Designing a minibinder against NusB

A tyrosine on a helix of the target, with a tryptophan next to it, marks this site on transcription antitermination protein NusB from Latescibacteria bacterium. The binder is a helical minibinder of 94 residues. All structures and binding effects described here come from computation, not measurement.

Target sequence: MQVHTRREGRFVALQALYWVESTADPVELAVNELAGREGLSQGLTDFTLDLCRKVVDNRERFNEMISGVALNWDISRISRVDRIALWIGLAELFCSDDVPPKVAISEAIELARAFSGEKAAGFVNGILDAIAKKEGIIEGADRSPGG

Starting binder: NDDDDDERRREFRRLRGLVALFLMDLVELLIAQGQYTEEIAEDFQDFDERAEGVDNSDDLIELLEEFFDNVVRQVPRSSRLEYFEEKFEFLRAR

A model of the two together, with the target as the first chain:
Amino acid sequence: MQVHTRREGRFVALQALYWVESTADPVELAVNELAGREGLSQGLTDFTLDLCRKVVDNRERFNEMISGVALNWDISRISRVDRIALWIGLAELFCSDDVPPKVAISEAIELARAFSGEKAAGFVNGILDAIAKKEGIIEGADRSPGG
Amino acid sequence: NDDDDDERRREFRRLRGLVALFLMDLVELLIAQGQYTEEIAEDFQDFDERAEGVDNSDDLIELLEEFFDNVVRQVPRSSRLEYFEEKFEFLRAR
Repeated sequence: MQVHTRREGRFVALQALYWVESTADPVELAVNELAGREGLSQGLTDFTLDLCRKVVDNRERFNEMISGVALNWDISRISRVDRIALWIGLAELFCSDDVPPKVAISEAIELARAFSGEKAAGFVNGILDAIAKKEGIIEGADRSPGG
Repeated sequence: NDDDDDERRREFRRLRGLVALFLMDLVELLIAQGQYTEEIAEDFQDFDERAEGVDNSDDLIELLEEFFDNVVRQVPRSSRLEYFEEKFEFLRAR
């Protein structure tokens, strides 16, 4: 019996968001189709759907955050897959209370590595690390003394 | 006419969804088999960048065929890959 983890939920989230970005279909349709094909439990399907909804609801805000640290890069020049990996990482960093920040960053890096390779993993790492430090979420937690 | 244009737009949107699923399923297979090389990942990124400018089914299928042919040349034949060849023919035929 194969046990699925939140990592598989994040892979399905990337696939679903790629579908949504390609078609403008409702994210619920994409997640339910893909999670069903993968055999995800209802709990993991709910996790995946919540994650995708957070991305869809916040991607303009996330694009602004990426632009704020991505010197010399236009957000439109970042590949769609890499953008989605960044969005997933940001959704977990800023919209999820139950995902430790270093896990959110490392999982987004693994998504980028899996779908786009080592250069993308390094890029995603740099962007998310810079955003997280700027916002006081990781290292430099002096921004976190209450916030 | 309006009916033909509407059907063409619905058909293209449906095809984009099917292509997205095909790609995500194929990439997942290749990752699981240890066959998703940096070269294939770069080919996929090139497909994805070029696909953003495509506005009709024929051009999208031609672009997908270019990518899929590159994959087929690079990986050993298997029953799983043959399944994707059948799926691609479905997409071409629509």

The tyrosine is the target's Tyr18. In the starting design, the binder's first helix lies across it and the target's Trp19 and Phe115, while the second helix runs past the target's Ser79, Arg80 and Val81. Every edit is to the binder, and each variant is compared with the working design, the best one so far.

The model suggests that Arg16His leaves affinity for the target lower than before. Arg16, in the first helix, hydrogen bonds to the backbone of the target's Ser22. The variant cannot be placed reliably, so its contacts are unknown, but histidine may be too short or too weakly charged for the role. Arg16 stays.

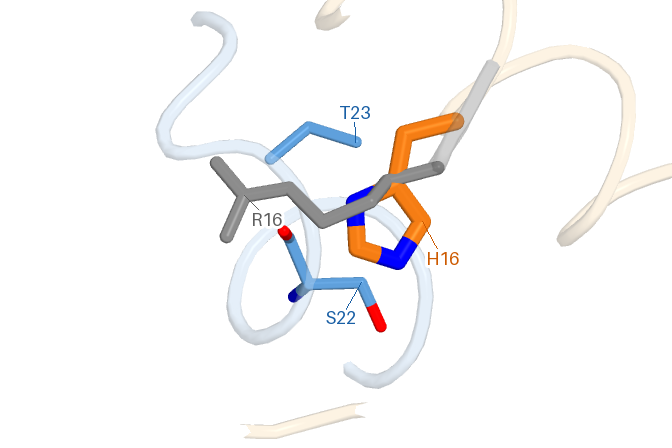
Arg16His beside the target's Ser22 and Thr23, with the old side chain in gray, the new one in orange and target residues in blue. Only one of the repeated predictions is pictured each time, with dashes for its possible hydrogen bonds; a bond that most other predictions lack is treated as absent in the text.

The Asp48Phe edit severely compromises predicted affinity. Asp48, in the second helix, hydrogen bonds to the target's Tyr18, forms a salt bridge with its Arg80 and packs against both. The variant's position on the target is uncertain. A phenyl ring can supply neither polar interaction, which probably accounts for the loss, and the aspartate is retained.

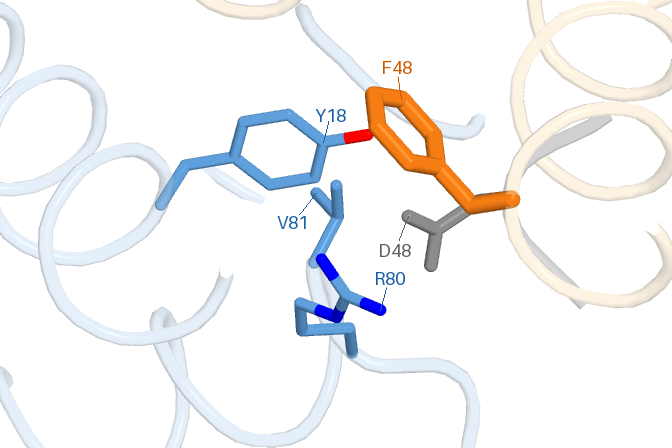
Asp48Phe laid onto the earlier design's pose, with the target's Tyr18, Arg80 and Val81.

For Gln45His, the computed effect on binding is favorable. Gln45, also in the second helix, rests against the target's Ser79. Histidine keeps that contact and adds packing and a hydrogen bond to the target's Ser116, so its polar ring seems well suited to these two loop serines. His45 joins the working design.

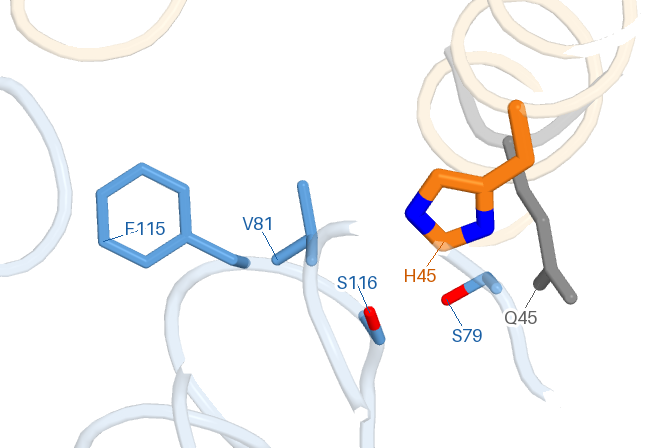
Gln45His with the target's Ser79, Val81, Phe115 and Ser116.

Glu38Asp is modelled as leaving affinity lower than before. The binder's Glu38, early in the second helix, hydrogen bonds to the backbone of the target's Glu118, whereas aspartate only grazes the target's Ser116 and Gly117. The charge is unchanged, so the shorter reach may be the cost in this setting. The edit is dropped.

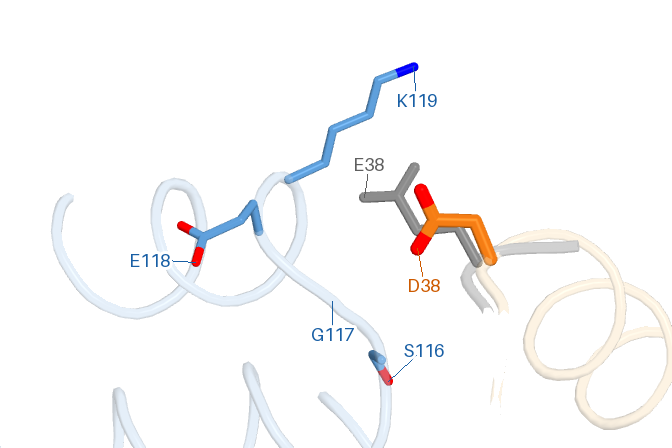
Glu38Asp near the target's Ser116, Gly117, Glu118 and Lys119.

The Met24Ile/His45Glu pair sharply reduces predicted affinity. Met24, in the first helix, packs against the target's Gln15, Tyr18 and Phe115, and His45 touches the two serines. No dependable binding arrangement emerges, and this variant alone cannot divide the loss between its edits. Neither is kept.

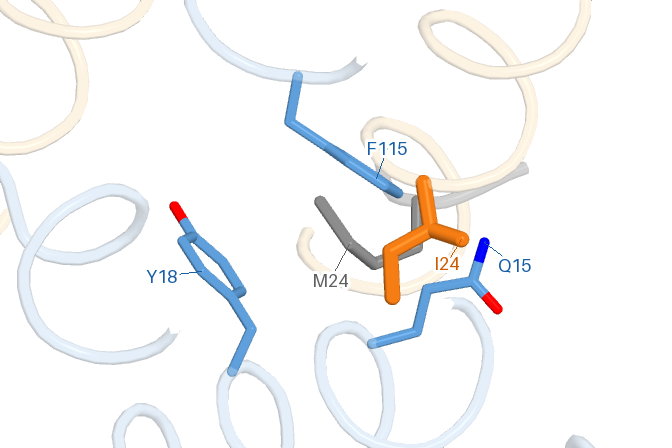
Met24Ile from the paired variant, with the target's Gln15, Tyr18 and Phe115.

For Met24Ile alone, the predicted effect is strongly unfavorable. Isoleucine still meets the target's Gln15 and Tyr18 but misses Phe115, and the binder's Asp48 stops packing against the target's Arg80. A long, flexible methionine apparently spans this patch in a way that a shorter, branched side chain cannot. This edit suffices for a large loss, leaving the effect of His45Glu unresolved. Met24 stays.

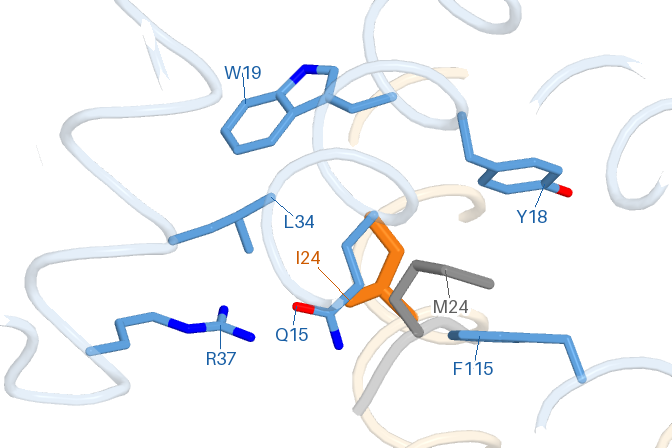
Met24Ile among the target's Gln15, Tyr18, Trp19, Leu34, Arg37 and Phe115.

The model suggests that Arg16Lys leaves affinity about where it was. In the current working design Arg16 only brushes the target's Ser22 and Thr23, and lysine does the same. Taken with the histidine result, this points to a preference for a long, positive side chain. With nothing gained, arginine remains.

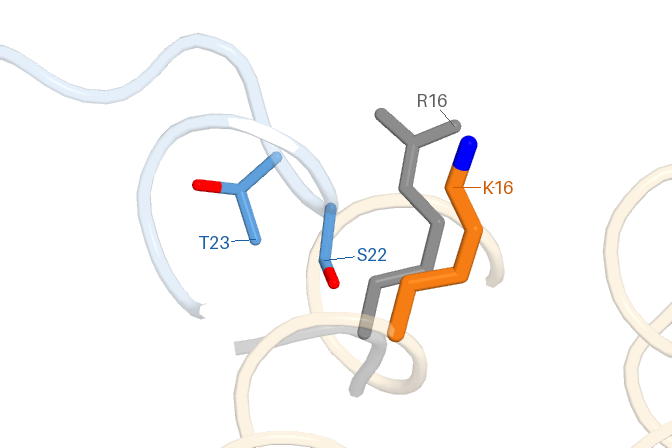
Arg16Lys beside the target's Ser22 and Thr23.

The Glu52Gly edit weakens predicted binding. Glu52 sits a helical turn beyond Asp48 and also forms a salt bridge with the target's Arg80. Glycine removes it, and the binder's Glu38 loses its hydrogen bond to the target backbone. Both the missing charge and glycine's tendency to loosen helices could contribute. Glu52 is retained.

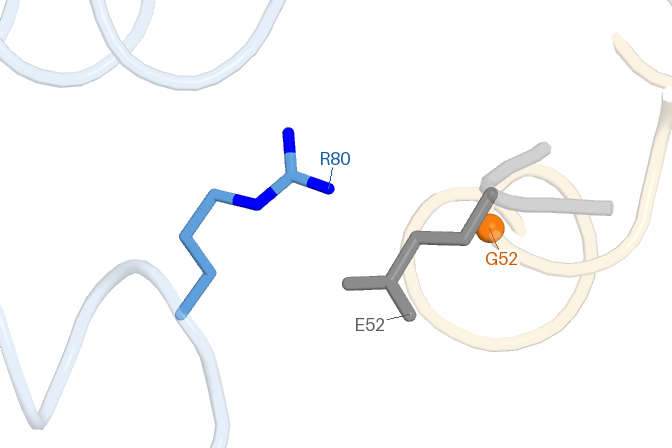
Glu52Gly with the target's Arg80.

For Thr37Ala, the computed effect on binding is favorable. Neither residue, at the start of the binder's second helix, holds a lasting contact with the target, so the contacts do not explain the gain. Ala37 is carried forward.

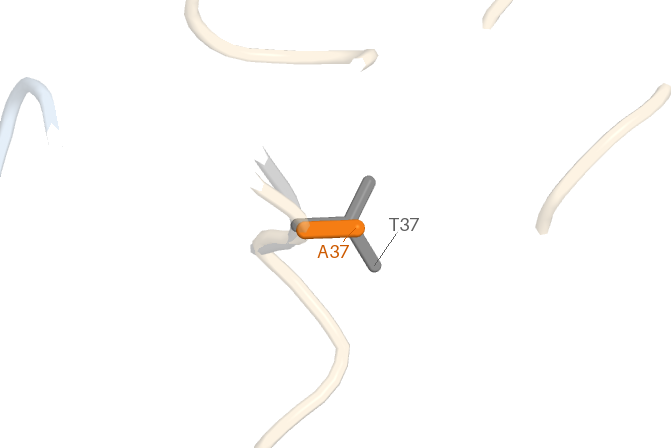
Thr37Ala, with no target residue close enough to be drawn.

The model puts affinity lower than before with Ile40Leu. This second-helix position stays clear of the target with either side chain. The binder's Arg13 gains a salt bridge to the target's Asp25, which does not account for a decline; packing within the binder may be involved. Ile40 stays.

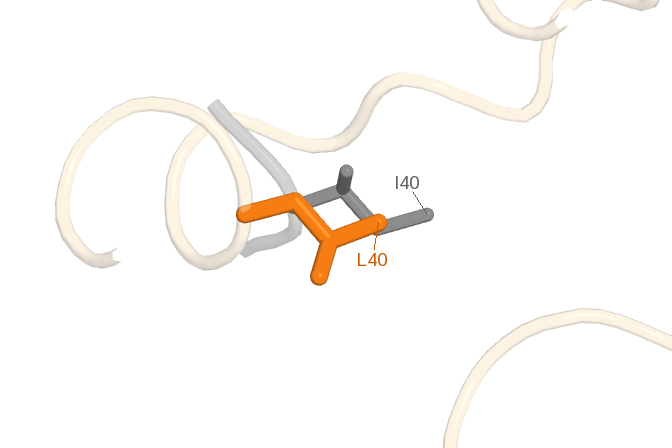
Ile40Leu, with no target residue near enough to show.

The Tyr36Asp edit boosts predicted affinity. Tyr36, in the loop between the first two helices, packs against the target's Ala114 and Phe115 and hydrogen bonds to the Phe115 backbone. Aspartate gives all of this up, and other contacts shift. The binder's Arg13 pairs with the target's Asp25, and its Arg16 settles against the target's Thr23. The binder's Glu28 now packs on the target's Phe115, losing a hydrogen bond to Gln15 but escaping the like charge of the target's Glu38. The binder's Ile31 leaves the target's Phe11. The gain plausibly comes from this resettling of the first helix, and Asp36 enters the working design.

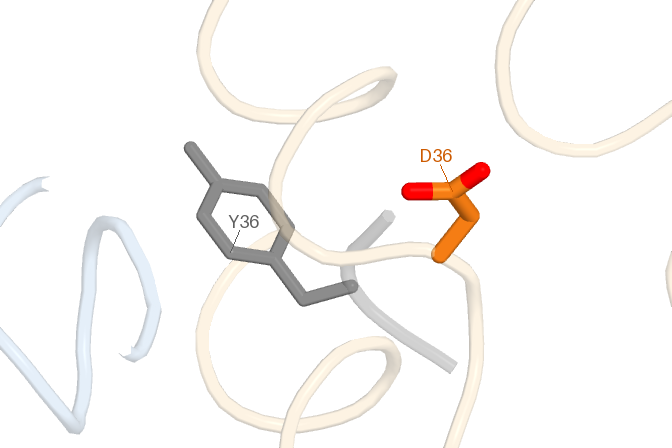
Tyr36Asp, with the old binder laid onto the new pose and no target residue close enough to be drawn.

For Glu28Lys/Ala37Lys, the predicted effect is strongly unfavorable. Glu28 lies against the target's Phe11 and Phe115, and lysine keeps only Phe11. At binder position 37, alanine's faint contact with the target's Ser116 and Gly117 disappears. These small changes do not readily explain so large a loss or show which edit causes it. Both are discarded.

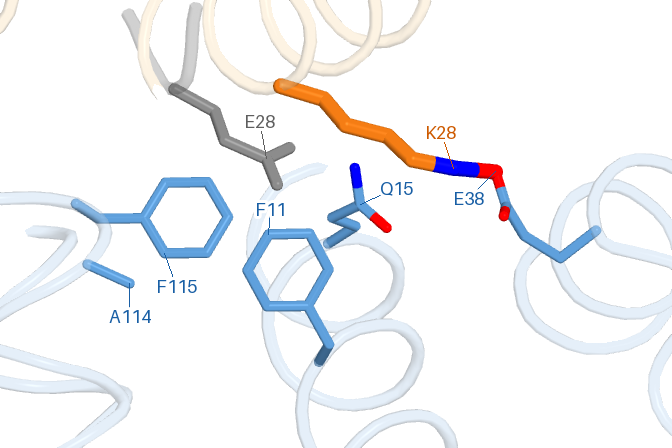
Glu28Lys from the paired variant, with the target's Phe11, Gln15, Glu38, Ala114 and Phe115.

The model suggests that Gly17Asn leaves affinity lower than before. Gly17, in the first helix, just skims the target's Trp19 and Thr23, while asparagine packs against Trp19 and hydrogen bonds to it. Added contacts need not help: the larger polar group may crowd a close approach or be costly to bury. Gly17 stays.

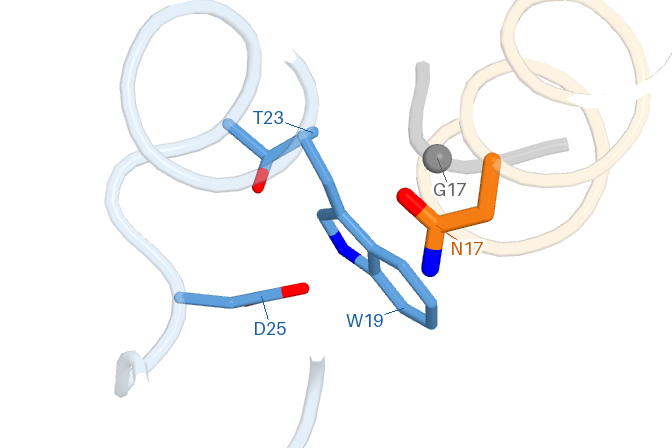
Gly17Asn with the target's Trp19, Thr23 and Asp25.

The Leu23Gly edit compromises predicted affinity. Leu23, in the first helix, packs against the target's Tyr18, and glycine leaves that contact empty. The binder's Phe44 and Asp48 lose their packing on the target's Val81 and Arg80 respectively, and its Arg16 comes near the like-charged Arg80. New packing by the binder's Leu18 and Leu21 does not appear to compensate. The leucine probably supports the fit of both helices, and it is kept.

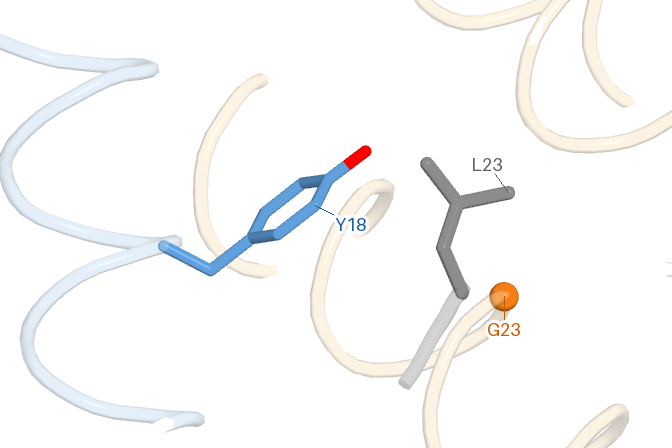
Leu23Gly beside the target's Tyr18.

For Leu21Ile/Phe44Leu, the computed effect on binding is favorable. Isoleucine keeps Leu21's packing against the target's Trp19 and Leu34. In the second helix, Phe44 packs on the target's Tyr18 and Val81, which the smaller leucine hardly reaches. Meanwhile the binder's Ala20 gains contact with the target's Trp19, and its Met24 with Val81. The pair may let the first helix sit closer, though neither edit can be credited alone. Both are carried forward.

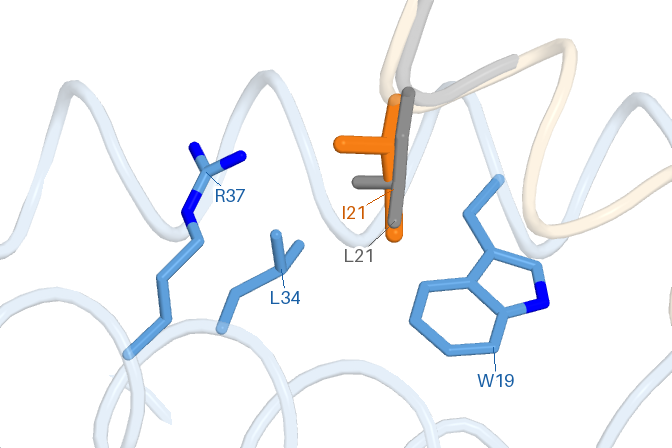
Leu21Ile from the paired variant, with the target's Trp19, Leu34 and Arg37.

Glu39Arg is modelled as leaving affinity roughly where it was. Neither side chain at this second-helix position engages the target, which may be why the charge reversal is tolerated, although the binder's Arg13 loses its salt bridge to the target's Asp25. The edit is not adopted.

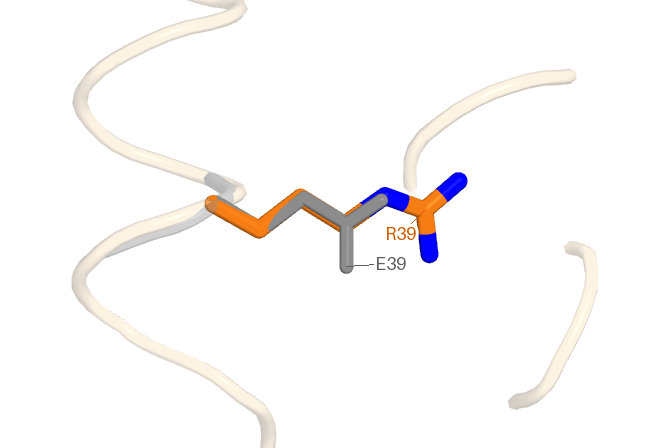
Glu39Arg, with no target residue within drawing range.

The Glu28Lys/Glu38Asp pair largely spares predicted affinity. Lys28 keeps the packing on the target's Phe11 and Phe115, and Asp38 rests against the target's Lys119 as the glutamate does. The binder's Glu38 no longer has a backbone hydrogen bond to lose, which may explain why shortening it is now tolerated. Lys28 also proves acceptable in this setting, so it cannot simply be blamed for the earlier loss with Ala37Lys. The working design is unchanged.

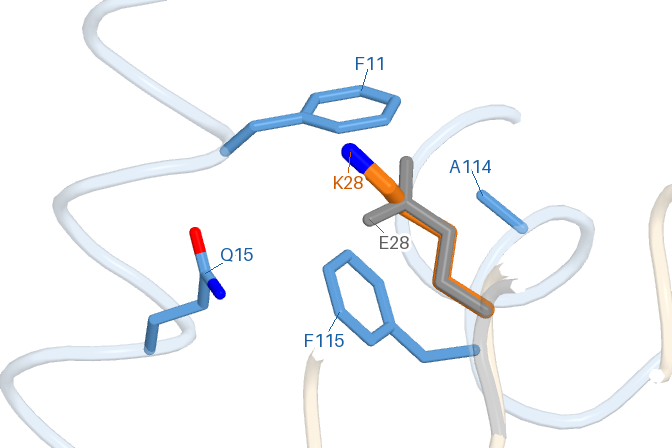
Glu28Lys from the paired variant, with the target's Phe11, Gln15, Ala114 and Phe115.

The best design overall carries Leu21Ile/Tyr36Asp/Thr37Ala/Phe44Leu/Gln45His. It is predicted to bind far better than the starting design, with a confidently modelled interface.

Final binder: NDDDDDERRREFRRLRGLVAIFLMDLVELLIAQGQDAEEIAEDLHDFDERAEGVDNSDDLIELLEEFFDNVVRQVPRSSRLEYFEEKFEFLRAR

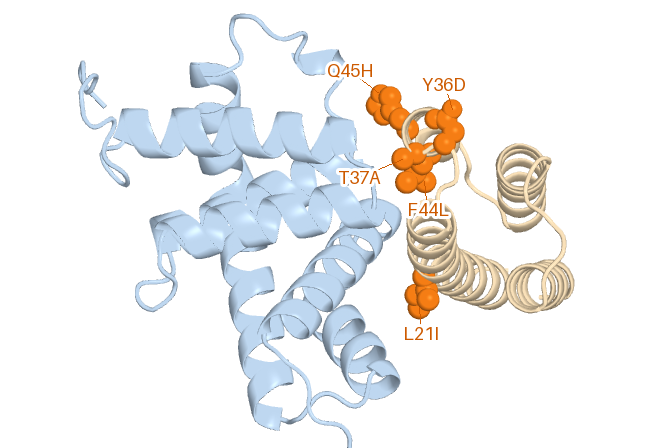
The final complex, with the target in pale blue, the binder in pale orange and the side chains that differ from the start as orange spheres.

Against this target, the predictions favor a hydrophobic first-helix face: methionine at binder position 24 reaching the target's Tyr18, Val81 and Phe115, leucine at 23 against Tyr18, and small residues at 17 and 20 with isoleucine at 21 around Trp19. On the second helix they favor acids at 48 and 52 for the target's Arg80, with Asp48 also bonding to Tyr18, and histidine at 45 by the target's Ser79. A long, positive side chain suits binder position 16. The final model also pairs the binder's Arg13 with the target's Asp25, and the binder's Asp25 with the target's Arg37 and Gln15. Asp36, Ala37 and, together with Ile21, Leu44 are favored despite little direct contact.

The predictions disfavor isoleucine at 24, phenylalanine at 48 and the Glu28Lys/Ala37Lys pair most strongly. They also weigh against glycine at 23 or 52, histidine at 16, asparagine at 17, leucine at 40, and shortening the binder's Glu38 where it bonds to the target backbone.